The target is a bacterial RidA family protein.

Target sequence: MQLVLLSIETGRSLLVSGTTATHRETLIGGLIHITNALLIDKIEGAIQSLGGRIEDVVRTRIYIADPEIWEPVTRAHGQRFRHIRPTNTLVRAGLIGEGYLVEIEAEALALETPD

Starting binder: SEQLEEIRSLYVKMRDAKDVDEFEDYLNDALDAIKDFLEDNKDSDDEEEVDEVENQYYDLRYIKYSIKKHGSKEFEDMQEGAARNIEIVDKLLQ

Predicted structure:
Amino acid sequence: MQLVLLSIETGRSLLVSGTTATHRETLIGGLIHITNALLIDKIEGAIQSLGGRIEDVVRTRIYIADPEIWEPVTRAHGQRFRHIRPTNTLVRAGLIGEGYLVEIEAEALALETPD
Amino acid sequence: SEQLEEIRSLYVKMRDAKDVDEFEDYLNDALDAIKDFLEDNKDSDDEEEVDEVENQYYDLRYIKYSIKKHGSKEFEDMQEGAARNIEIVDKLLQ
Repeated sequence: MQLVLLSIETGRSLLVSGTTATHRETLIGGLIHITNALLIDKIEGAIQSLGGRIEDVVRTRIYIADPEIWEPVTRAHGQRFRHIRPTNTLVRAGLIGEGYLVEIEAEALALETPD
Repeated sequence: SEQLEEIRSLYVKMRDAKDVDEFEDYLNDALDAIKDFLEDNKDSDDEEEVDEVENQYYDLRYIKYSIKKHGSKEFEDMQEGAARNIEIVDKLLQ
């Protein structure tokens, strides 16, 4: 199941539900490309829909079903976040859903100065 | 670049391979060609090109791992991935 994204604005905190990719999707589209396109671009789109920017991300969590993929997944994450430097946690986990390989969730803080 | 044309030709052979064994042989050749490209271009000013070829290296390593783990199970999906890689290399060659 691919959740687009109950994003909840709690004042200036923007919460993005986990986005997922399957093993089959990574064979067809490439693991790094799919991580960027299916996971991180969706996170960016959700944040933007709530008035934030990818630069506002302060935390990501990455869940992988197979530890063998940690290096390419972290490479994809680094390519998108190296100048933003959110806190990040990477864990191996049994993902709920047929064929799910990677899931990423994010939290952003949209910093507006009140008048 | 001559090295990108070589990599492209190997992706065409992967796309058109008759079975997973032939596919894996060309995959190994492509990994070797990519290693040569990355070594020869480690100081290149074209950062986008080098990053993309390095991304393809990791994508191919995952396919090779997948063949080891699952055999021929997803052979057609792997060929579709090779076709996508051809498109990406064609953009780099423009």

All structures and binding outcomes here are computed predictions, not laboratory measurements.

## Mutant 1: Tyr58Lys and Lys69Pro

Problem: On the binder's third helix, Tyr58 lies against target Ile32, Glu71, Pro72 and Arg75, hydrogen bonding to Glu71, while Lys69 forms a salt bridge with target Asp66. Is the Tyr58Lys, Lys69Pro mutant a poorer binder than the starting design?

Solution: Yes, it is predicted to be far poorer, with no reliable bound structure. Lysine lacks the ring's broad surface, and proline removes a charge and may disturb the helix. Either could be responsible.

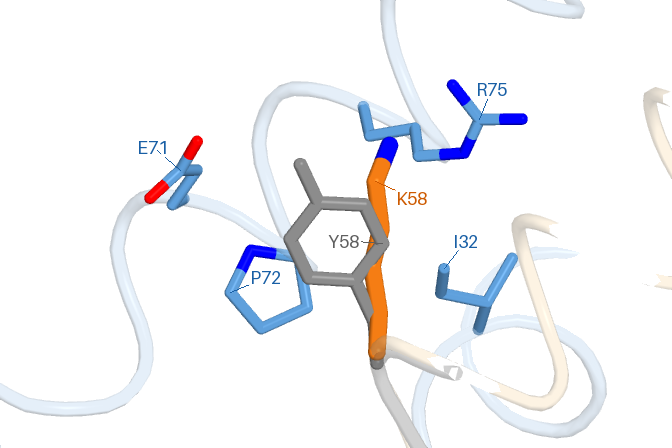
Tyr58Lys laid onto the earlier pose by target Ile32, Glu71, Pro72 and Arg75, with the old side chain gray, the new one orange and target residues blue. Here and below, any dashes link polar atoms that lie close in one sampled model; the text goes by what most predictions agree on, which may be fewer bonds.

## Mutant 2: Ser66Asn

Problem: Binder Ser66, on the third helix, hydrogen bonds to target His23. Would Ser66Asn bind less well than the working design, which is still the starting sequence?

Solution: No, it is expected to bind about as well, and is set aside. Asparagine keeps the bond and reaches target Leu27, as does binder Ile63. Lost packing against target Leu101 and His23 elsewhere may offset this.

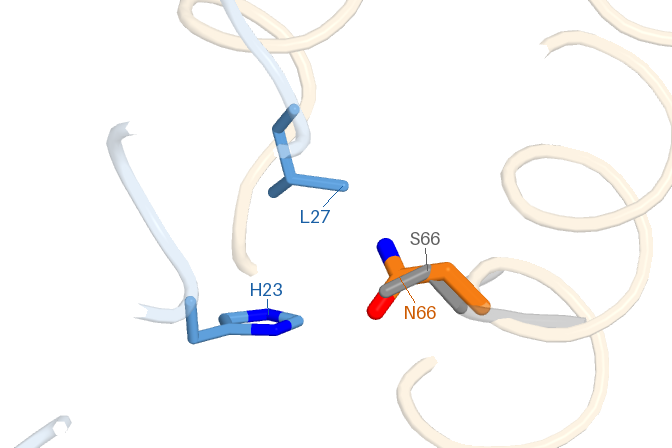
Ser66Asn beside target His23 and Leu27.

## Mutant 3: Glu52Ala and Tyr62Trp

Problem: Binder Glu52 hydrogen bonds to target His33. Tyr62, farther along the third helix, nestles among target His23, Leu27, Leu31, Ile69 and Leu101, hydrogen bonding to His23. After Glu52Ala and Tyr62Trp, how well does the binder bind?

Solution: About as well as before, by prediction, so neither swap is adopted. Tryptophan occupies much the same pocket and bonds to target Thr26 instead. Ala52 makes no lasting contact, and binder Asp59 also loses its bond to His33. Gains and losses may cancel.

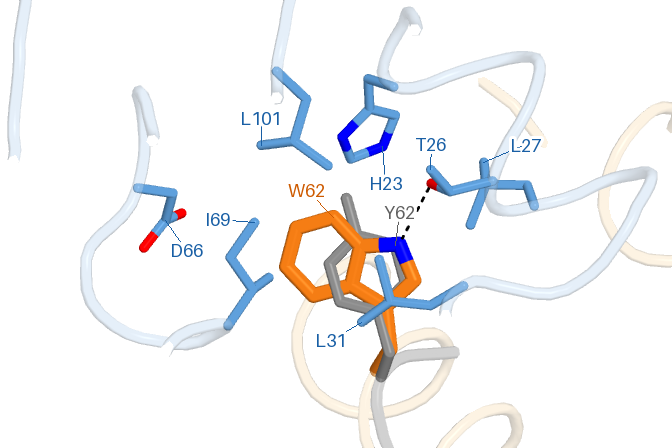
Tyr62Trp among target His23, Thr26, Leu27, Leu31, Ile69 and Leu101.

## Mutant 4: Tyr62Arg

Problem: Binder Tyr62 fills that pocket of target leucines, Ile69 and His23. What's the binding outcome of Tyr62Arg?

Solution: A large predicted reduction, with no convincing complex. Tyrosine and tryptophan both suit this mostly hydrophobic pocket, whereas arginine would probably bury a charge there.

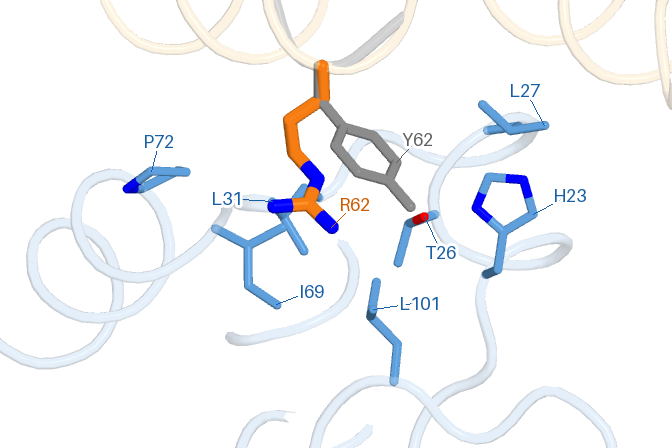
Tyr62Arg laid onto the earlier pose near target His23, Leu27, Leu31, Ile69 and Leu101.

## Mutant 5: Tyr58Gln and Tyr62Arg

Problem: Binder Tyr58 covers target Ile32 and Pro72, and Tyr62 sits a turn away against target Leu31 and Ile69. Is the Tyr58Gln, Tyr62Arg mutant a poorer binder than the working design?

Solution: Yes, far poorer in the prediction, which finds no dependable placement. Arg62 did this alone, so we learn little about Gln58.

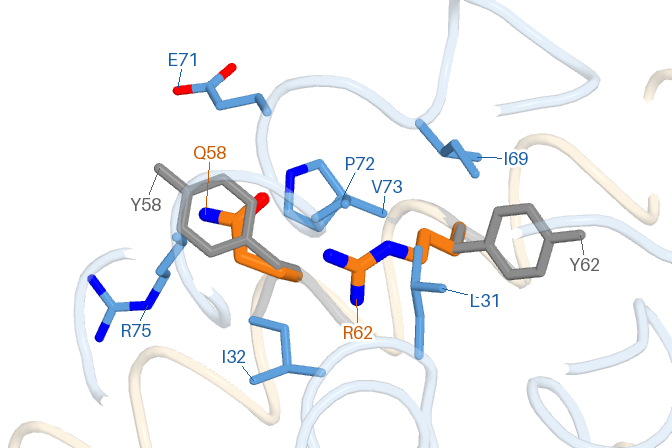
Tyr62Arg and Tyr58Gln laid onto the earlier pose near target Leu31, Ile32, Ile69 and Pro72.

## Mutant 6: Glu52Ile, Tyr58Arg and Tyr65Phe

Problem: Binder Glu52 bonds to target His33, and Tyr58 lies beside target Arg75. Tyr65, also on the third helix, rests on target Asp66 and Glu68, hydrogen bonding to Asp66. Would Glu52Ile, Tyr58Arg and Tyr65Phe together bind less well?

Solution: Yes, far less well by prediction, and the binding arrangement becomes uncertain. Arg58 may repel Arg75, while isoleucine and phenylalanine cannot make the old hydrogen bonds. The effects cannot be separated.

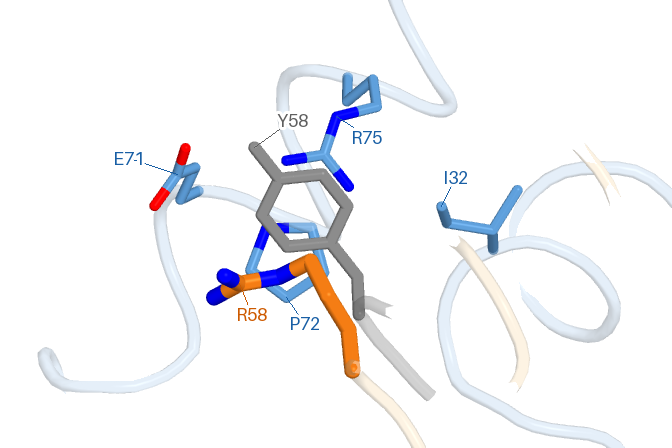
Tyr58Arg near target Ile32, Glu71, Pro72 and Arg75.

## Mutant 7: Asn55Lys and Ser66Gln

Problem: Binder Asn55, on the third helix, touches target Ile32 and hydrogen bonds to target Arg75 and Gln79. Binder Ser66 bonds to target His23. After Asn55Lys and Ser66Gln, how well does it bind?

Solution: Probably far less well, as no trustworthy complex is predicted. Lysine would bring positive charge close to Arg75, and glutamine may be too long for a spot that accepts serine and asparagine.

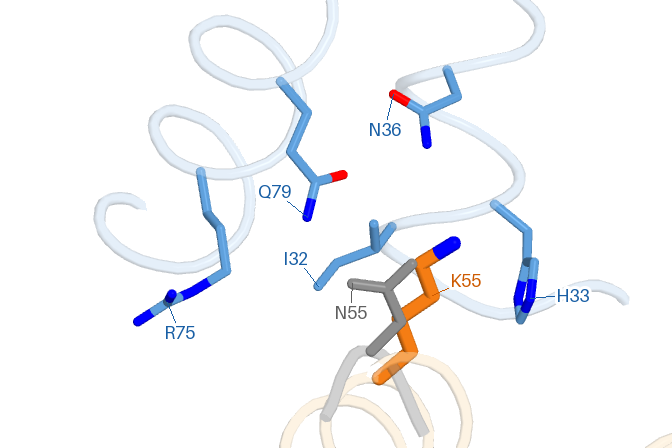
Asn55Lys near target Ile32, His33, Arg75 and Gln79.

## Mutant 8: Tyr62Trp and Ile86Val

Problem: Binder Tyr62 occupies the pocket by target His23 and Leu31, while Ile86, on the fourth helix, makes no lasting target contact. What's the binding outcome of Tyr62Trp with Ile86Val?

Solution: A predicted improvement, and both swaps enter the working design. Trp62 again contacts target His23, Leu31, Ile69 and Leu101 and bonds to Thr26, while Val86 stays clear of the target. The larger ring may fill the pocket better, a benefit Glu52Ala could have masked earlier, but valine may also help indirectly.

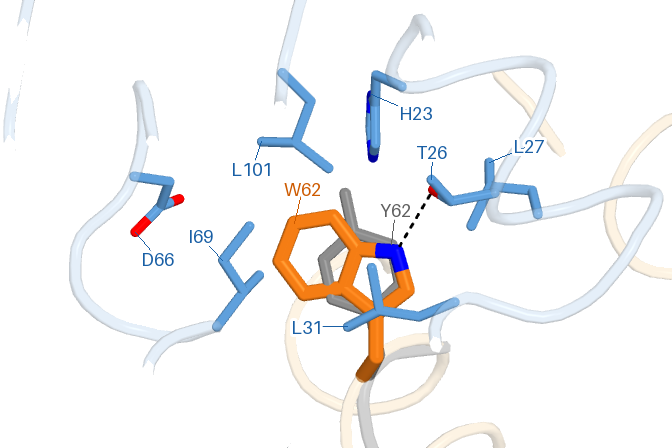
Tyr62Trp with target His23, Thr26, Leu31, Ile69 and Leu101.

## Mutant 9: Tyr58Gln and Tyr65Arg

Problem: Binder Tyr58 spans target Ile32, Glu71, Pro72 and Arg75, and Tyr65 covers target Asp66 and Glu68. Is the Tyr58Gln, Tyr65Arg mutant a poorer binder than the new working design?

Solution: Yes, it is predicted to be poorer. Gln58 holds on only to Ile32, and Arg65 merely grazes Glu68 despite their opposite charges. Losing the rings' packing is the likely cost.

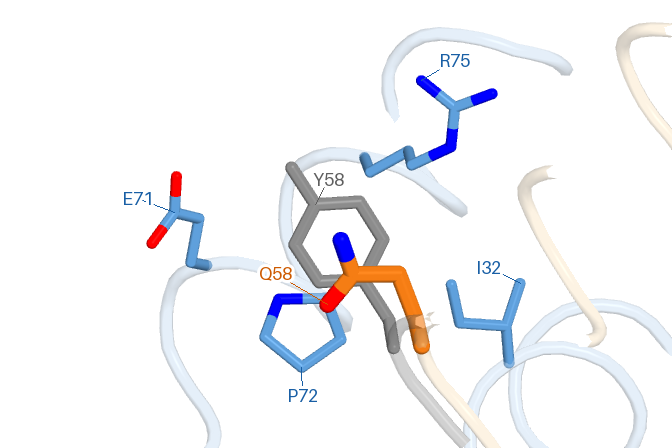
Tyr58Gln near target Ile32, Glu71, Pro72 and Arg75.

## Mutant 10: Glu54Arg, Asp59Met and Glu80Met

Problem: On the binder's third helix, Glu54 forms a salt bridge with target Arg75, and Asp59 touches target Gly30 and hydrogen bonds to His33 and the backbone of Leu31 and Ile32. Fourth-helix Glu80 touches target Ile28. Would Glu54Arg, Asp59Met and Glu80Met together bind less well?

Solution: Yes, far less well in the prediction, with no settled docking position. Arg54 would face a like charge, and Met59 cannot replace aspartate's hydrogen bonds. Both are plausible causes, though no swap is isolated.

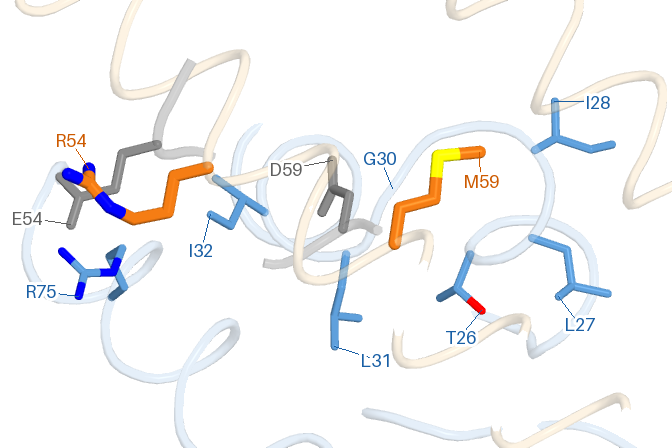
Asp59Met and Glu54Arg near target Gly30, Leu31, Ile32 and Arg75.

## Mutant 11: Asp59Gln, Ser66Asn and Met78Phe

Problem: Binder Asp59 bonds to the target backbone at Leu31 and Ile32, Ser66 now only brushes target His23 and Leu27, and fourth-helix Met78 leans on Leu27. After Asp59Gln, Ser66Asn and Met78Phe, how well does it bind?

Solution: Better than before, by prediction, and all three swaps are kept. Gln59 bonds to the backbone of target Leu27 and Ile28, Asn66 bonds to His23, and Phe78 stays against Leu27. Binder Asn55 gives up target Arg75 and Gln79 for the backbone of Gly29 and Ile32. This rearranged network may explain the gain, but no single swap can be credited, and Ser66Asn alone was neutral earlier.

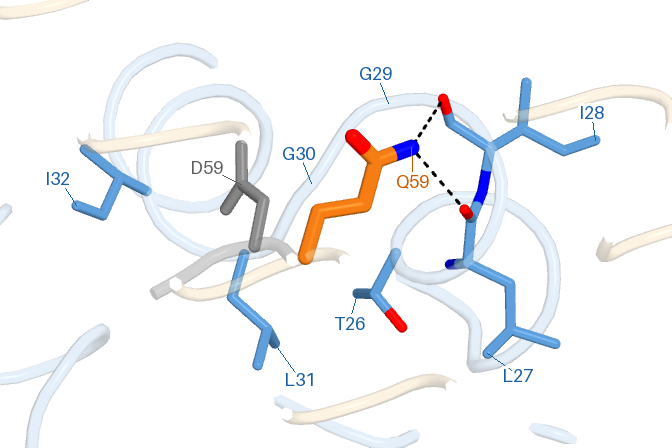
Asp59Gln along the target stretch from Thr26 to Ile32.

## Mutant 12: Asn55Val

Problem: Binder Asn55 now sits against target Gly30, Ile32 and His33, bonding to the His33 side chain and the backbone of Gly29, Ile32 and His33. What's the binding outcome of Asn55Val?

Solution: A large predicted reduction, leaving no reliable complex. Asparagine's compact amide can both donate and accept hydrogen bonds, which probably matters here. Valine's side chain does neither, and the lysine tried earlier only donates.

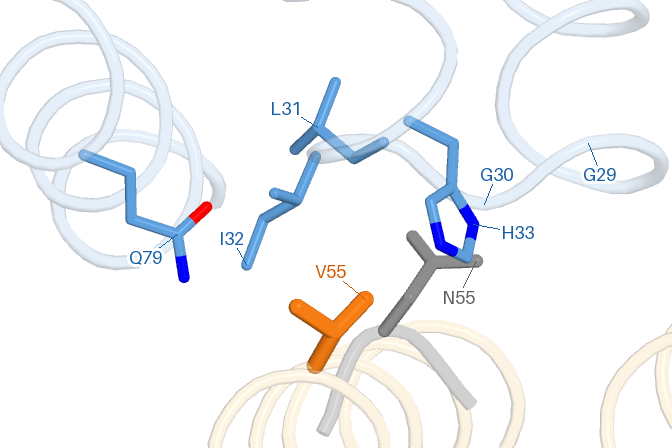
Asn55Val near target Gly29, Gly30, Ile32 and His33.

## Mutant 13: Tyr65Leu

Problem: Binder Tyr65 rests on target Asp66 and Glu68, with a hydrogen bond to Asp66. Is the Tyr65Leu mutant a poorer binder than the working design?

Solution: Yes, far poorer by prediction, with no clear bound arrangement. Leucine has neither the flat ring nor the hydroxyl, and likely makes a poor cover for this acidic patch.

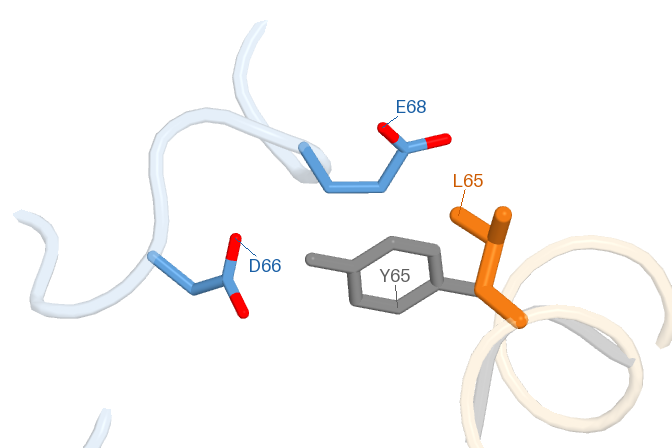
Tyr65Leu laid onto the earlier pose near target Asp66 and Glu68.

## Mutant 14: Asp45Glu

Problem: Asp45 lies in a binder loop, without lasting target contact. Would Asp45Glu bind less well than the working design?

Solution: No, it is predicted to bind better, and the swap is kept. Glu45 also stays clear of the target. Binder Asn55 loses its bond to the target His33 side chain, and Tyr65 its bond to target Asp66, so the contacts do not explain the gain.

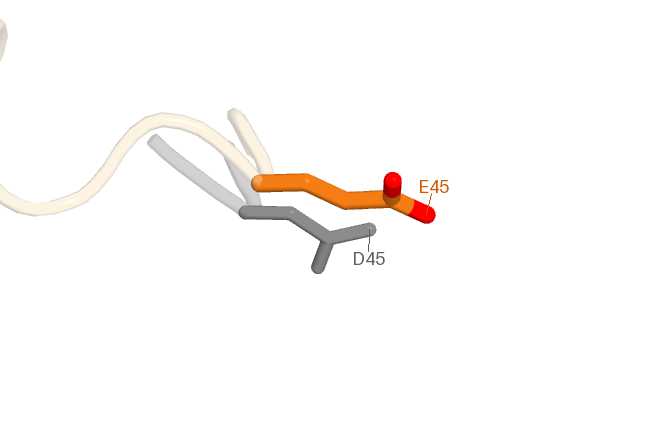
Asp45Glu, with no target residue close enough to draw.

## Mutant 15: Ile63Leu and Tyr65Asp

Problem: Binder Ile63, on the third helix, just grazes target Leu27, and Tyr65 still covers target Asp66 and Glu68. After Ile63Leu and Tyr65Asp, how well does it bind?

Solution: Probably far less well, with no credible complex predicted. Asp65 removes the ring and sets a negative charge against acidic residues, making it the likelier cause, though Leu63 is untested alone.

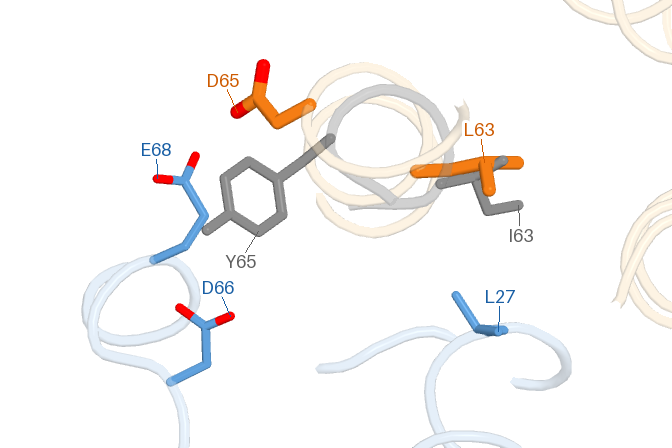
Tyr65Asp and Ile63Leu laid onto the earlier pose near target Leu27, Asp66 and Glu68.

## Mutant 16: Tyr65Lys

Problem: Binder Tyr65 lies against the negatively charged target Asp66 and Glu68. What's the binding outcome of Tyr65Lys?

Solution: A large predicted reduction. Lys65 does form a salt bridge with Glu68, but the ring's packing is gone, and binder Trp62 loses contact with Glu68. Charge pairing apparently cannot replace the tyrosine.

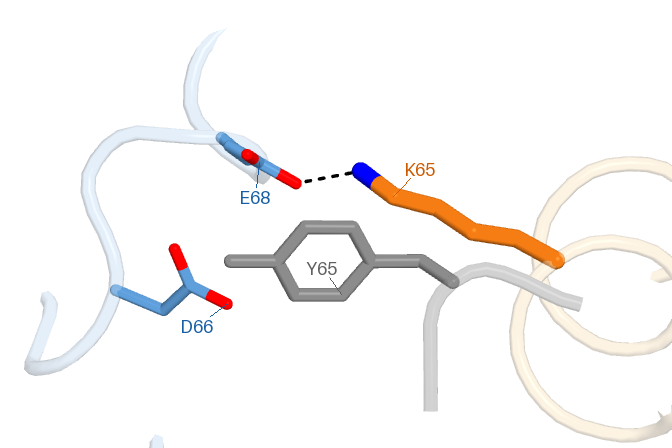
Tyr65Lys beside target Asp66 and Glu68.

## What this target wants

The best design is mutant 14, carrying Asp45Glu, Asp59Gln, Tyr62Trp, Ser66Asn, Met78Phe and Ile86Val. It is predicted to bind far better than the starting design, with a confidently modelled interface.

Final binder: SEQLEEIRSLYVKMRDAKDVDEFEDYLNDALDAIKDFLEDNKDSEDEEEVDEVENQYYQLRWIKYNIKKHGSKEFEDFQEGAARNVEIVDKLLQ

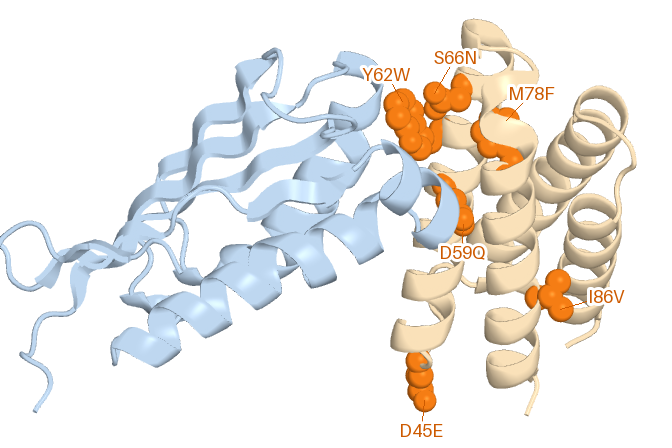
The final complex, with the target pale blue, the binder pale orange and side chains that differ from the start as orange spheres.

The predictions favor a row of aromatic side chains on the binder's third helix: Tyr58 over target Ile32 and Pro72, tryptophan or tyrosine at 62 in the pocket by target Leu31, Ile69 and Leu101, and Tyr65 over target Asp66 and Glu68. The evidence is most direct at 62 and 65, since 58 is never changed alone.

They also favor polar partners for the target's exposed backbone from Leu27 to His33, supplied by binder Asn55 and Gln59, and a small polar residue at 66 facing target His23. Around these, the best design keeps salt bridges from binder Glu54 to target Arg75, Lys69 to target Asp66, and Asp77 and Glu80 to target Arg24, with Phe78 against target Leu27.

The predictions argue against burying a charge at 62, putting a hydrophobic residue at 55, or trading the rings for non-aromatic side chains, even when the charges look complementary. Positive charge facing target Arg75 also looks risky, although it only appears alongside other swaps.